Engineer: What are we starting from?

The target is the [ribosomal protein bS18]-alanine N-acetyltransferase from Asaia: MTALRIEPARPCHAAVCSAVHEACFPEAERWTRDAFHALLGTPGALGWLSLDGDQPRGLILVRQAGDEAEILTLGVHPACRRQGLARALLDHAVAFLAQRAVEALFLEVSTTNGAALALYACCGFRSCGLRKRYYPDGSDAQVLRHDLTSVIL

The binder is a nanobody: QVQLQESGGGLVQPGGSLRLSCTASESLFNFKYMGWYRQISGKERELVARIILKTASTDYSDSVKGRFTITRDNTKNTVYLQMNSLKRGDTAVYYCNARRSFLGRFEDIWGQGTQVTVSS

Here is the predicted structure of the unmutated complex.
């Protein structure tokens, strides 16, 4: 088993990002290649792929606007779950954003996604809003915030 | 400030066709979804069709399935509603809608509305 690496994602990686995303999400939630290409080319876009050798296994995409940022998607290949890879991608993004003086990181997650909610709660995210009937299946979205201004002790 | 520019309404006979357009002032991929609602006179606004921009997945009300088709063109920041086999019951004001959430802020953006009249 080769060592896992985290590498920046660029617009030229849109096909790889789409393929990882397809492995992670139900068909109705899968982003198209052209969506990844456009979003990775957007001002403030920050993306990372986690690789096992030459095999992409995970993806995080973030968009920064000033001193705030939002996670747009986070996914880990099913074969690599429960190995801390989602946490590793998240920690990588948080560290990068903190070095750029970002003060807050936001995300949206379905209230029915217990595994994601548990991950984010363990990673210092707190609820800051609820959006009723936000998703196509009628489920609510939880808005979460992570304060990145914590002092290093 | 995001703006939606609508076009394509008008008067048509039963069985006819119209195509509505809605152009956003920024990239479609900044939105969760876009679509149309309609308001039939004396009734509440109801969903007609919507498209989830990042997935291209579509959703239709039962009353328009098989007759209406929603599509996107992200190079023109435009969503289209092709309305075929129009019926008198389709007469309404049609409103383009775009929705997003970013940085914990929820935005629900509406166009000005476009009259569609189906009359013999």
């Amino acid at each position: 088993m080769t060592a896992l690496r985290i590498e920046p994602a660029r617009p030229c990686h849109a096909a790889v990002c789409s393929a990882v995303h397809e492995a992670c999400f139900p068909e109705a939630e899968r982003w198209t290649r052209d969506a990844f290409h456009a979003l990775l080319g957007t001002p403030g876009a920050l993306g990372w792929l986690s690789l096992d050798g030459d095999q992409p296994r995970g993806l995080i995409l973030v968009r920064q606007a000033g001193d705030e940022a939002e996670i747009l998607t986070l996914g880990v290949h099913p074969a690599c779950r429960r190995q801390g890879l989602a946490r590793a991608l998240l920690d990588h993004a948080v560290a990068f954003l903190a070095q750029r003086a970002v003060e807050a990181l936001f995300l949206e997650v379905s209230t029915t996604n217990g595994a994601a909610l548990a991950l984010y709660a363990c990673c210092g995210f707190r609820s800051c809003g609820l959006r009723k009937r936000y998703y196509p299946d009628g489920s609510d979205a939880q808005v979460l915030r992570h304060d990145l201004t914590s002092v290093i002790l | 400030q995001v703006q939606l520019q609508e076009s394509g309404g008008g008067l048509v006979q039963p069985g006819g066709s119209l195509r509505l357009s809605c152009t956003a002032s920024e990239s479609l991929f900044n939105f969760k979804y876009m679509g149309w609602y309609r308001q039939i006179s004396g009734k509440e606004r109801e969903l007609v069709a919507r498209i989830i921009l990042k997935t291209a997945s579509t959703d239709y009300s039962d009353s328009v399935k098989g007759r209406f088709t929603i599509t996107r063109d992200n190079t023109k920041n435009t969503v289209y509603l092709q309305m075929n086999s129009l019926k008198r019951g389709d007469t309404a004001v049609y409103y383009c809608n775009a929705r997003r959430s970013f940085l914990g802020r929820f935005e629900d953006i509406w166009g000005q509305g476009t009259q569609v009249t189906v009359s013999s």

Analyst: Every structure and binding effect here is a computed prediction, not a measurement. Numbering is sequential along each chain.

In the binder's CDR1, F29 lies against the target helix carrying D34, A35, A38 and L39, while N30 hydrogen-bonds to target R63. In CDR2, K54 pairs its backbone with that of target T32. CDR3 meets the target's strands: S101 hydrogen-bonds to target E108, F102 covers target R63, A65 and E70, and L103 nestles against target E68, A69 and F106.

Engineer: Give me a call on L to R at position 103: keep, cut, or indifferent?

Analyst: Cut; predicted binding worsens sharply. Leucine supplies close packing and a backbone hydrogen bond to target E70, whereas the arginine variant cannot be placed reliably. The nearby glutamates might seem to invite a positive charge, but a shorter hydrophobic side chain probably fits better.

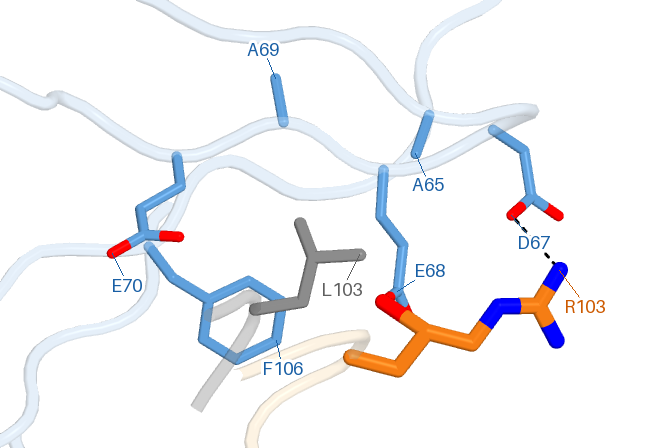
L to R at position 103 near target E68, E70 and F106, with the old side chain gray, the new one orange and target residues blue. Dashes in these pictures mark polar contacts in a single prediction; a bond that most other predictions lack is treated as absent in the text.

Engineer: Should I expect F to T at position 29, N to D at 30 and L to K at 103 to boost binding?

Analyst: No, expect a steep decline. No dependable pose emerges. Shrinking the ring on the target helix and adding charge at 103 could both cost hydrophobic packing, but this round cannot separate the three changes.

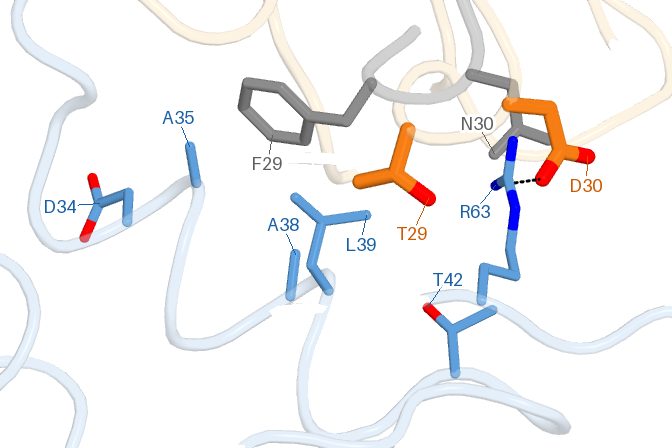
F to T at position 29 and N to D at 30, near target A35, L39 and R63.

Engineer: Does binding get worse or better with S to Y at position 101?

Analyst: Much worse, by the prediction. Serine bonds to target E108 and rests against target Y134; tyrosine leaves the binder without a credible placement. Both have a hydroxyl, so tyrosine may hold it too far out for this site.

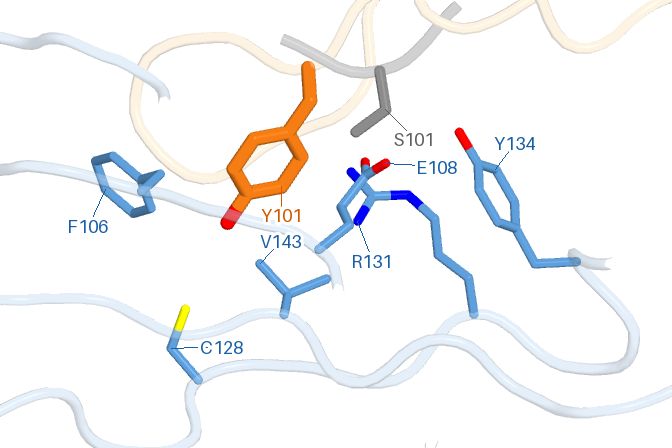
S to Y at position 101, near target E108, R131 and Y134.

Engineer: Keep or cut F to Y at position 102, L to P at 103 and G to D at 104?

Analyst: Cut; modelled binding falls heavily. This stretch normally meets the target's strands, with backbone bonds to target E70 and R131, but the variant's pose is too uncertain to read. Proline removes a backbone NH and aspartate is less flexible than glycine, so the loop may be distorted.

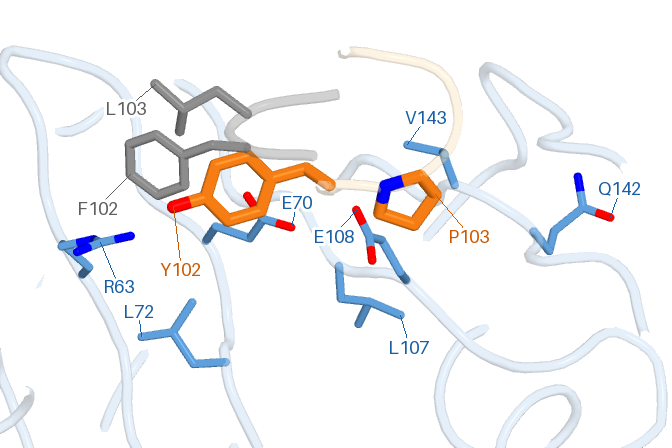
F to Y at position 102 and L to P at 103, laid onto the earlier pose near target R63, E70 and E108.

Engineer: Should L to I at position 53, K to P at 54 and S to Y at 57 boost binding?

Analyst: Yes, a boost is predicted, making this the parent sequence for further changes. P54 loses lysine's contact with target L39 but retains target W31 and the T32 backbone bond. Y57 leans on target A28, which serine only grazed, and position 53 still has no steady contact. Proline may steady the loop, though no change is isolated. The gain comes despite binder N30 losing its bond to target R63, and binder R72 its links to target T32 and D34.

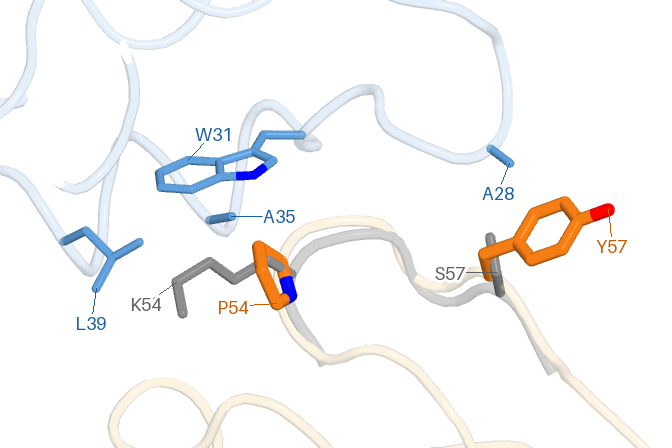
K to P at position 54 and S to Y at 57, near target A28, W31 and L39.

Engineer: Is binding worse or better with G to I at position 104?

Analyst: Far worse, as computed. Glycine skims the target's strands, and isoleucine finds no lasting contact. Binder S101 and L103 lose their bonds to target E108 and E70, despite gains elsewhere around target Y134 and P136. A branched side chain probably disturbs the loop's shape.

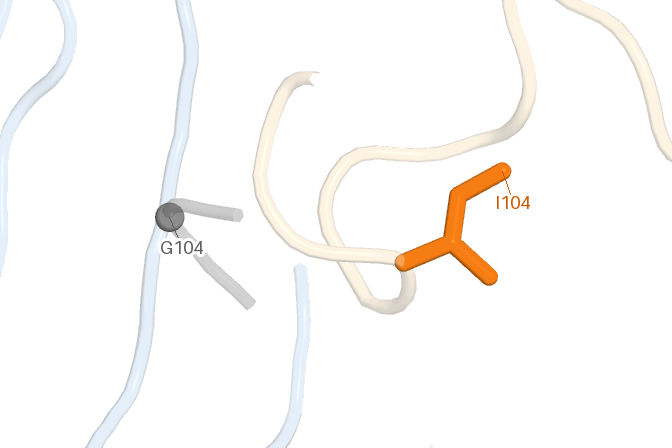
G to I at position 104, with the old binder laid onto the new pose and no target residue close enough to draw.

Engineer: What is your call on N to D at position 30 alone?

Analyst: Keep; predicted binding improves, and D30 joins the parent sequence. Asparagine only brushes target R63, while the similarly sized, negatively charged aspartate forms a salt bridge with it. Binder Y33 also gains contact with target Y134. This suggests the second round's loss came from the other changes.

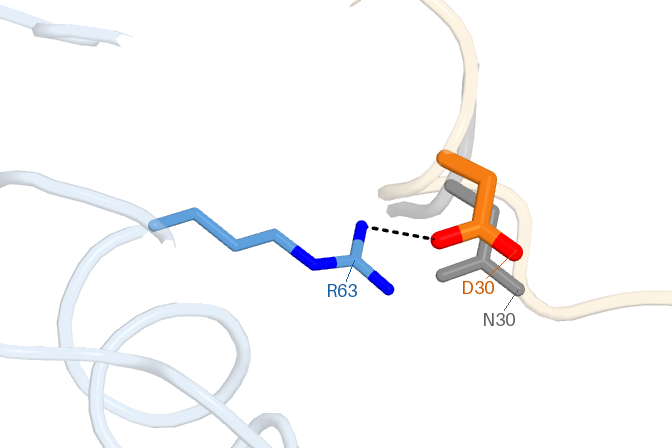
N to D at position 30, beside target R63.

Engineer: Should I expect a boost from L to I at position 28, R to S at 100 and D to E at 108?

Analyst: No, expect a large decline. Binder R100 and D108 only graze the target, and none of the new residues holds a contact. Yet binder S101 trades its bonds with target E108 and Y134 for one with E70, and binder L103 loses its backbone bond. The replaced residues may support CDR3's shape indirectly.

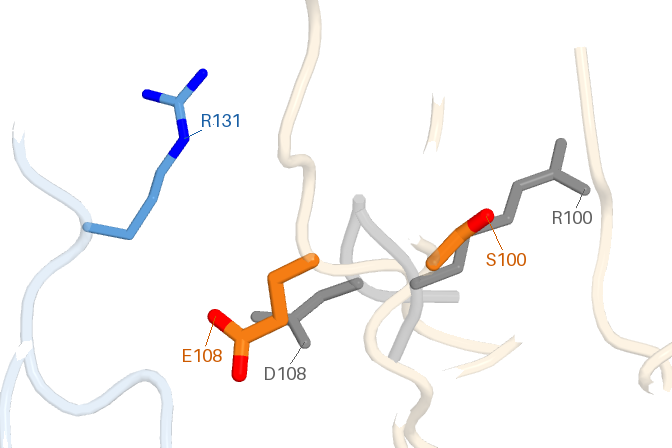
R to S at position 100 and D to E at 108, near target R131.

Engineer: Worse or better with D to N at position 30, A to P at 56 and L to V at 103?

Analyst: Much worse is the prediction. The salt bridge to target R63 disappears, valine loses leucine's contacts, and position 56 stays marginal. The binder shifts, forming some new polar links but giving up the backbone bond to target T32. Any of the changes could contribute.

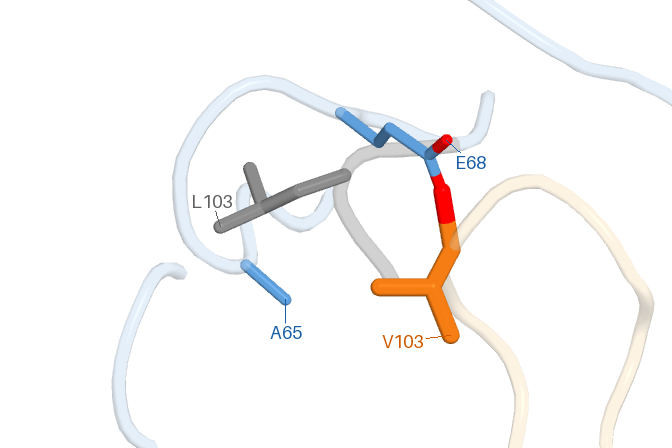
L to V at position 103 near target A65 and E68, with the old binder laid onto the new pose.

Engineer: Give me a call on R to H at position 50, S to N at 101 and L to I at 103.

Analyst: Cut; computed binding drops sharply. H50 retains little of arginine's contact with target P136, though N101 still bonds to target E108. I103 touches target A65 and E68 but loses target A69, F106 and the E70 bond. Hydrophobicity alone may be insufficient at 103, where the branch point could matter.

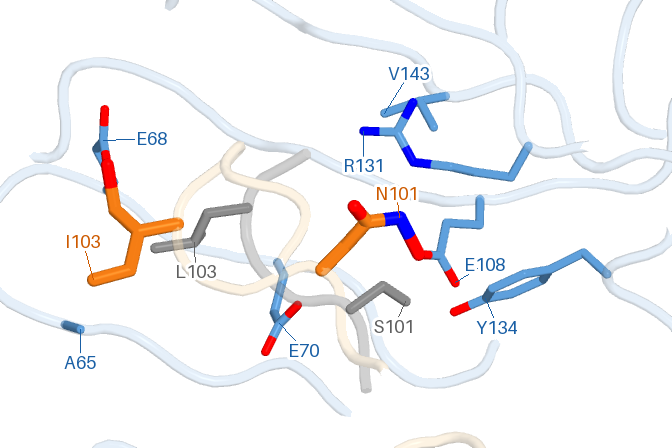
L to I at position 103 and S to N at 101, near target A65, E68 and E108.

Engineer: Would Y to V at position 33, I to P at 52 and S to W at 101 boost binding?

Analyst: No, expect a decline. W101 preserves serine's bonds to target E108 and Y134 and adds packing, so bulk can fit there. However, V33 loses target Y134 and P136, P52 also leaves P136, and binder L103 and F106 shed contacts. Those losses plausibly outweigh the additions.

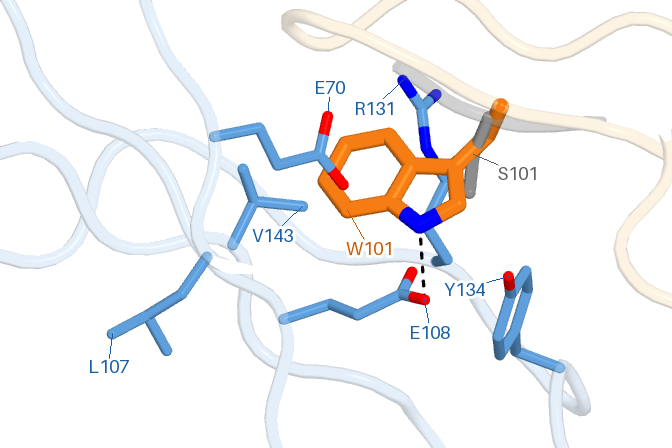
S to W at position 101, near target E108, Y134 and V143.

Engineer: Does binding get worse or better with F to H at position 29, K to R at 32 and F to L at 102?

Analyst: Far worse, as modelled. In the parent sequence, the phenylalanines cover helix and strand surfaces, and binder K32 forms a salt bridge with target E108. The variant has no trustworthy pose, so contacts cannot identify the cause.

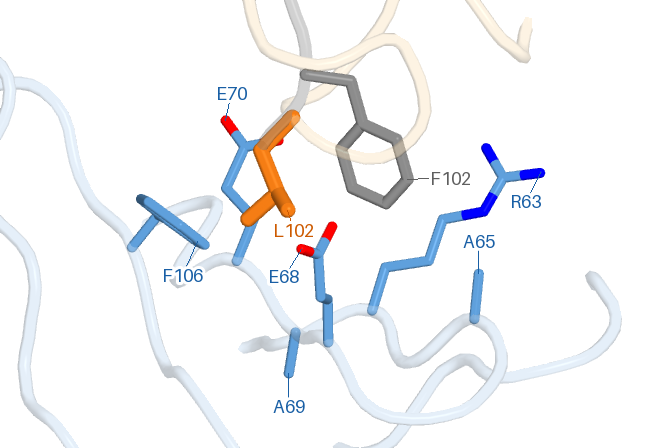
F to L at position 102, near target R63, A65 and E70.

Engineer: Keep or cut A to S at position 56, F to L at 102 and G to F at 104?

Analyst: Cut; predicted binding worsens greatly. Position 56 stays peripheral. L102 leaves target R63 and A65 for target F106, L107 and V143, F104 finds no steady partner, and binder S101 loses its hydrogen bonds. As with isoleucine, bulk at 104 may rearrange CDR3.

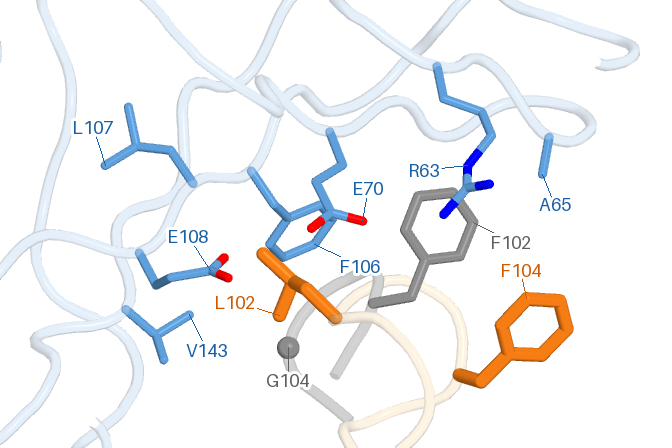
F to L at position 102 and G to F at 104, near target R63, E70 and V143.

Engineer: Should I expect F to Y at position 29, Y to W at 33 and R to I at 99 to boost binding?

Analyst: Yes, a boost is expected, and all three enter the parent sequence. Y29 stays on the target helix, though without D34. W33 keeps target Y134 and P136, and I99, like arginine, only skims Y134. Binder G104 regains its backbone bond to target R131, while binder S101 now rests against Y134 without bonding and binder F106 loses some packing. Tryptophan's broader ring may suit its patch, but the credit cannot be divided.

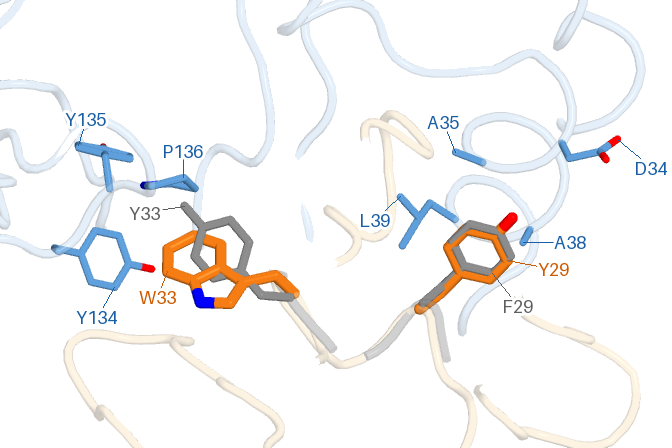
F to Y at position 29 and Y to W at 33, near target A35, L39, Y134 and P136.

Engineer: Worse or better with Y to S at position 57?

Analyst: Most likely neither; predicted binding is about level, so Y57 stays. Serine replaces ring packing against target A28 with a hydrogen bond to its backbone, apparently an even trade.

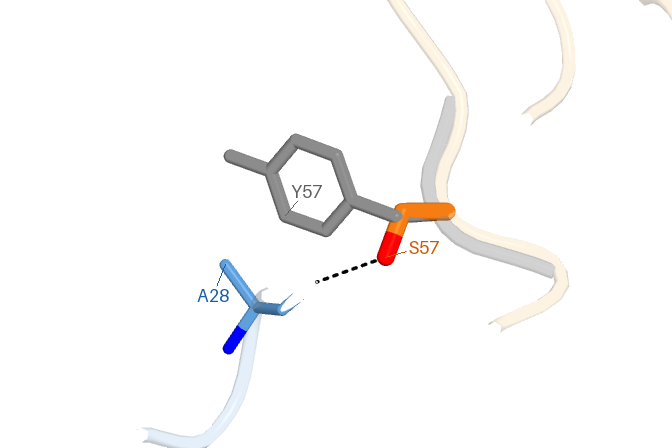
Y to S at position 57, beside target A28.

Engineer: Your call on P to I at position 54?

Analyst: Cut; modelled binding worsens. Isoleucine retains target W31 and the T32 bond and adds target A35 and L39, but binder Y29 loses L39. Competition for that surface, or the loss of proline's rigidity, may outweigh the extra packing.

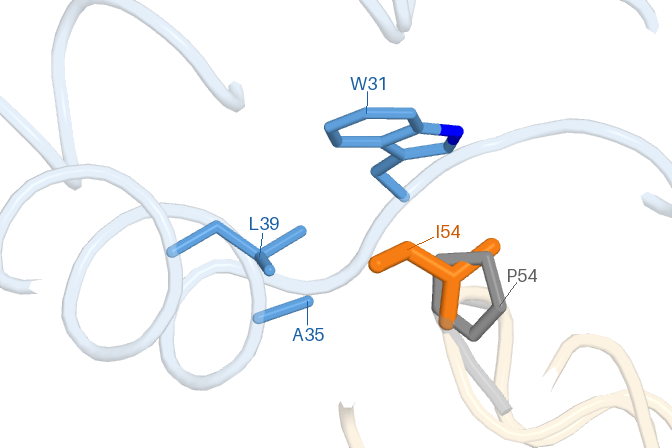
P to I at position 54, near target W31, A35 and L39.

Engineer: Should P to G at position 54, T to D at 55 and D to T at 59 boost binding?

Analyst: No, expect a steep decline. G54 keeps the backbone pairing with target T32 but loses W31, D55 loses threonine's packing against target E29 and R30, and T59 merely grazes target P136. A looser loop and repulsion from target E29 are possible causes.

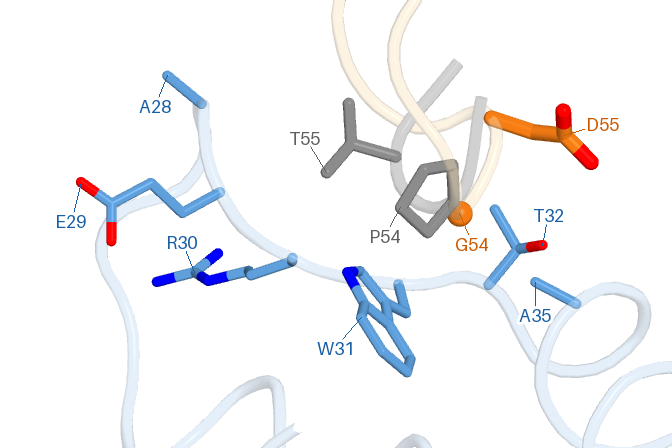
P to G at position 54 and T to D at 55, near target E29, R30, W31 and T32.

Engineer: Which design comes out best, and what does this target want?

Analyst: The best carries Y29, D30, W33, I53, P54, Y57 and I99, and is predicted to bind far better than the start, with a confidently modelled interface: QVQLQESGGGLVQPGGSLRLSCTASESLYDFKWMGWYRQISGKERELVARIIIPTAYTDYSDSVKGRFTITRDNTKNTVYLQMNSLKRGDTAVYYCNAIRSFLGRFEDIWGQGTQVTVSS

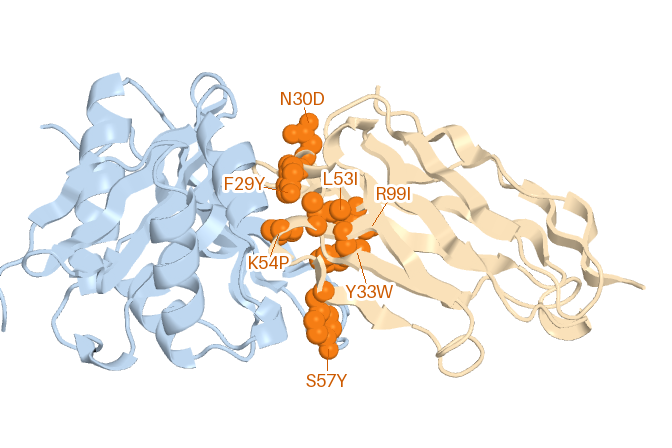
The final complex, with the target pale blue, the binder pale orange and side chains that differ from the start as orange spheres.

The predictions favor an aromatic at binder position 29 against the target helix, aspartate at 30 opposite target R63, and a broad ring at 33 over target Y134 and P136. In CDR2 they favor proline at 54 beside target W31, with threonine retained at 55, while 57 accepts tyrosine or serine. Against the target's strands, they favor preserving binder S101, F102, L103 and G104, with binder F106 covering target R131 and Y134.

They disfavor tyrosine at 101, positive charge at 103 and bulk at 104. Every replacement of F102 or L103 accompanies a large predicted loss, although most come with other changes. Extra contacts are no reason to keep a change that displaces existing ones.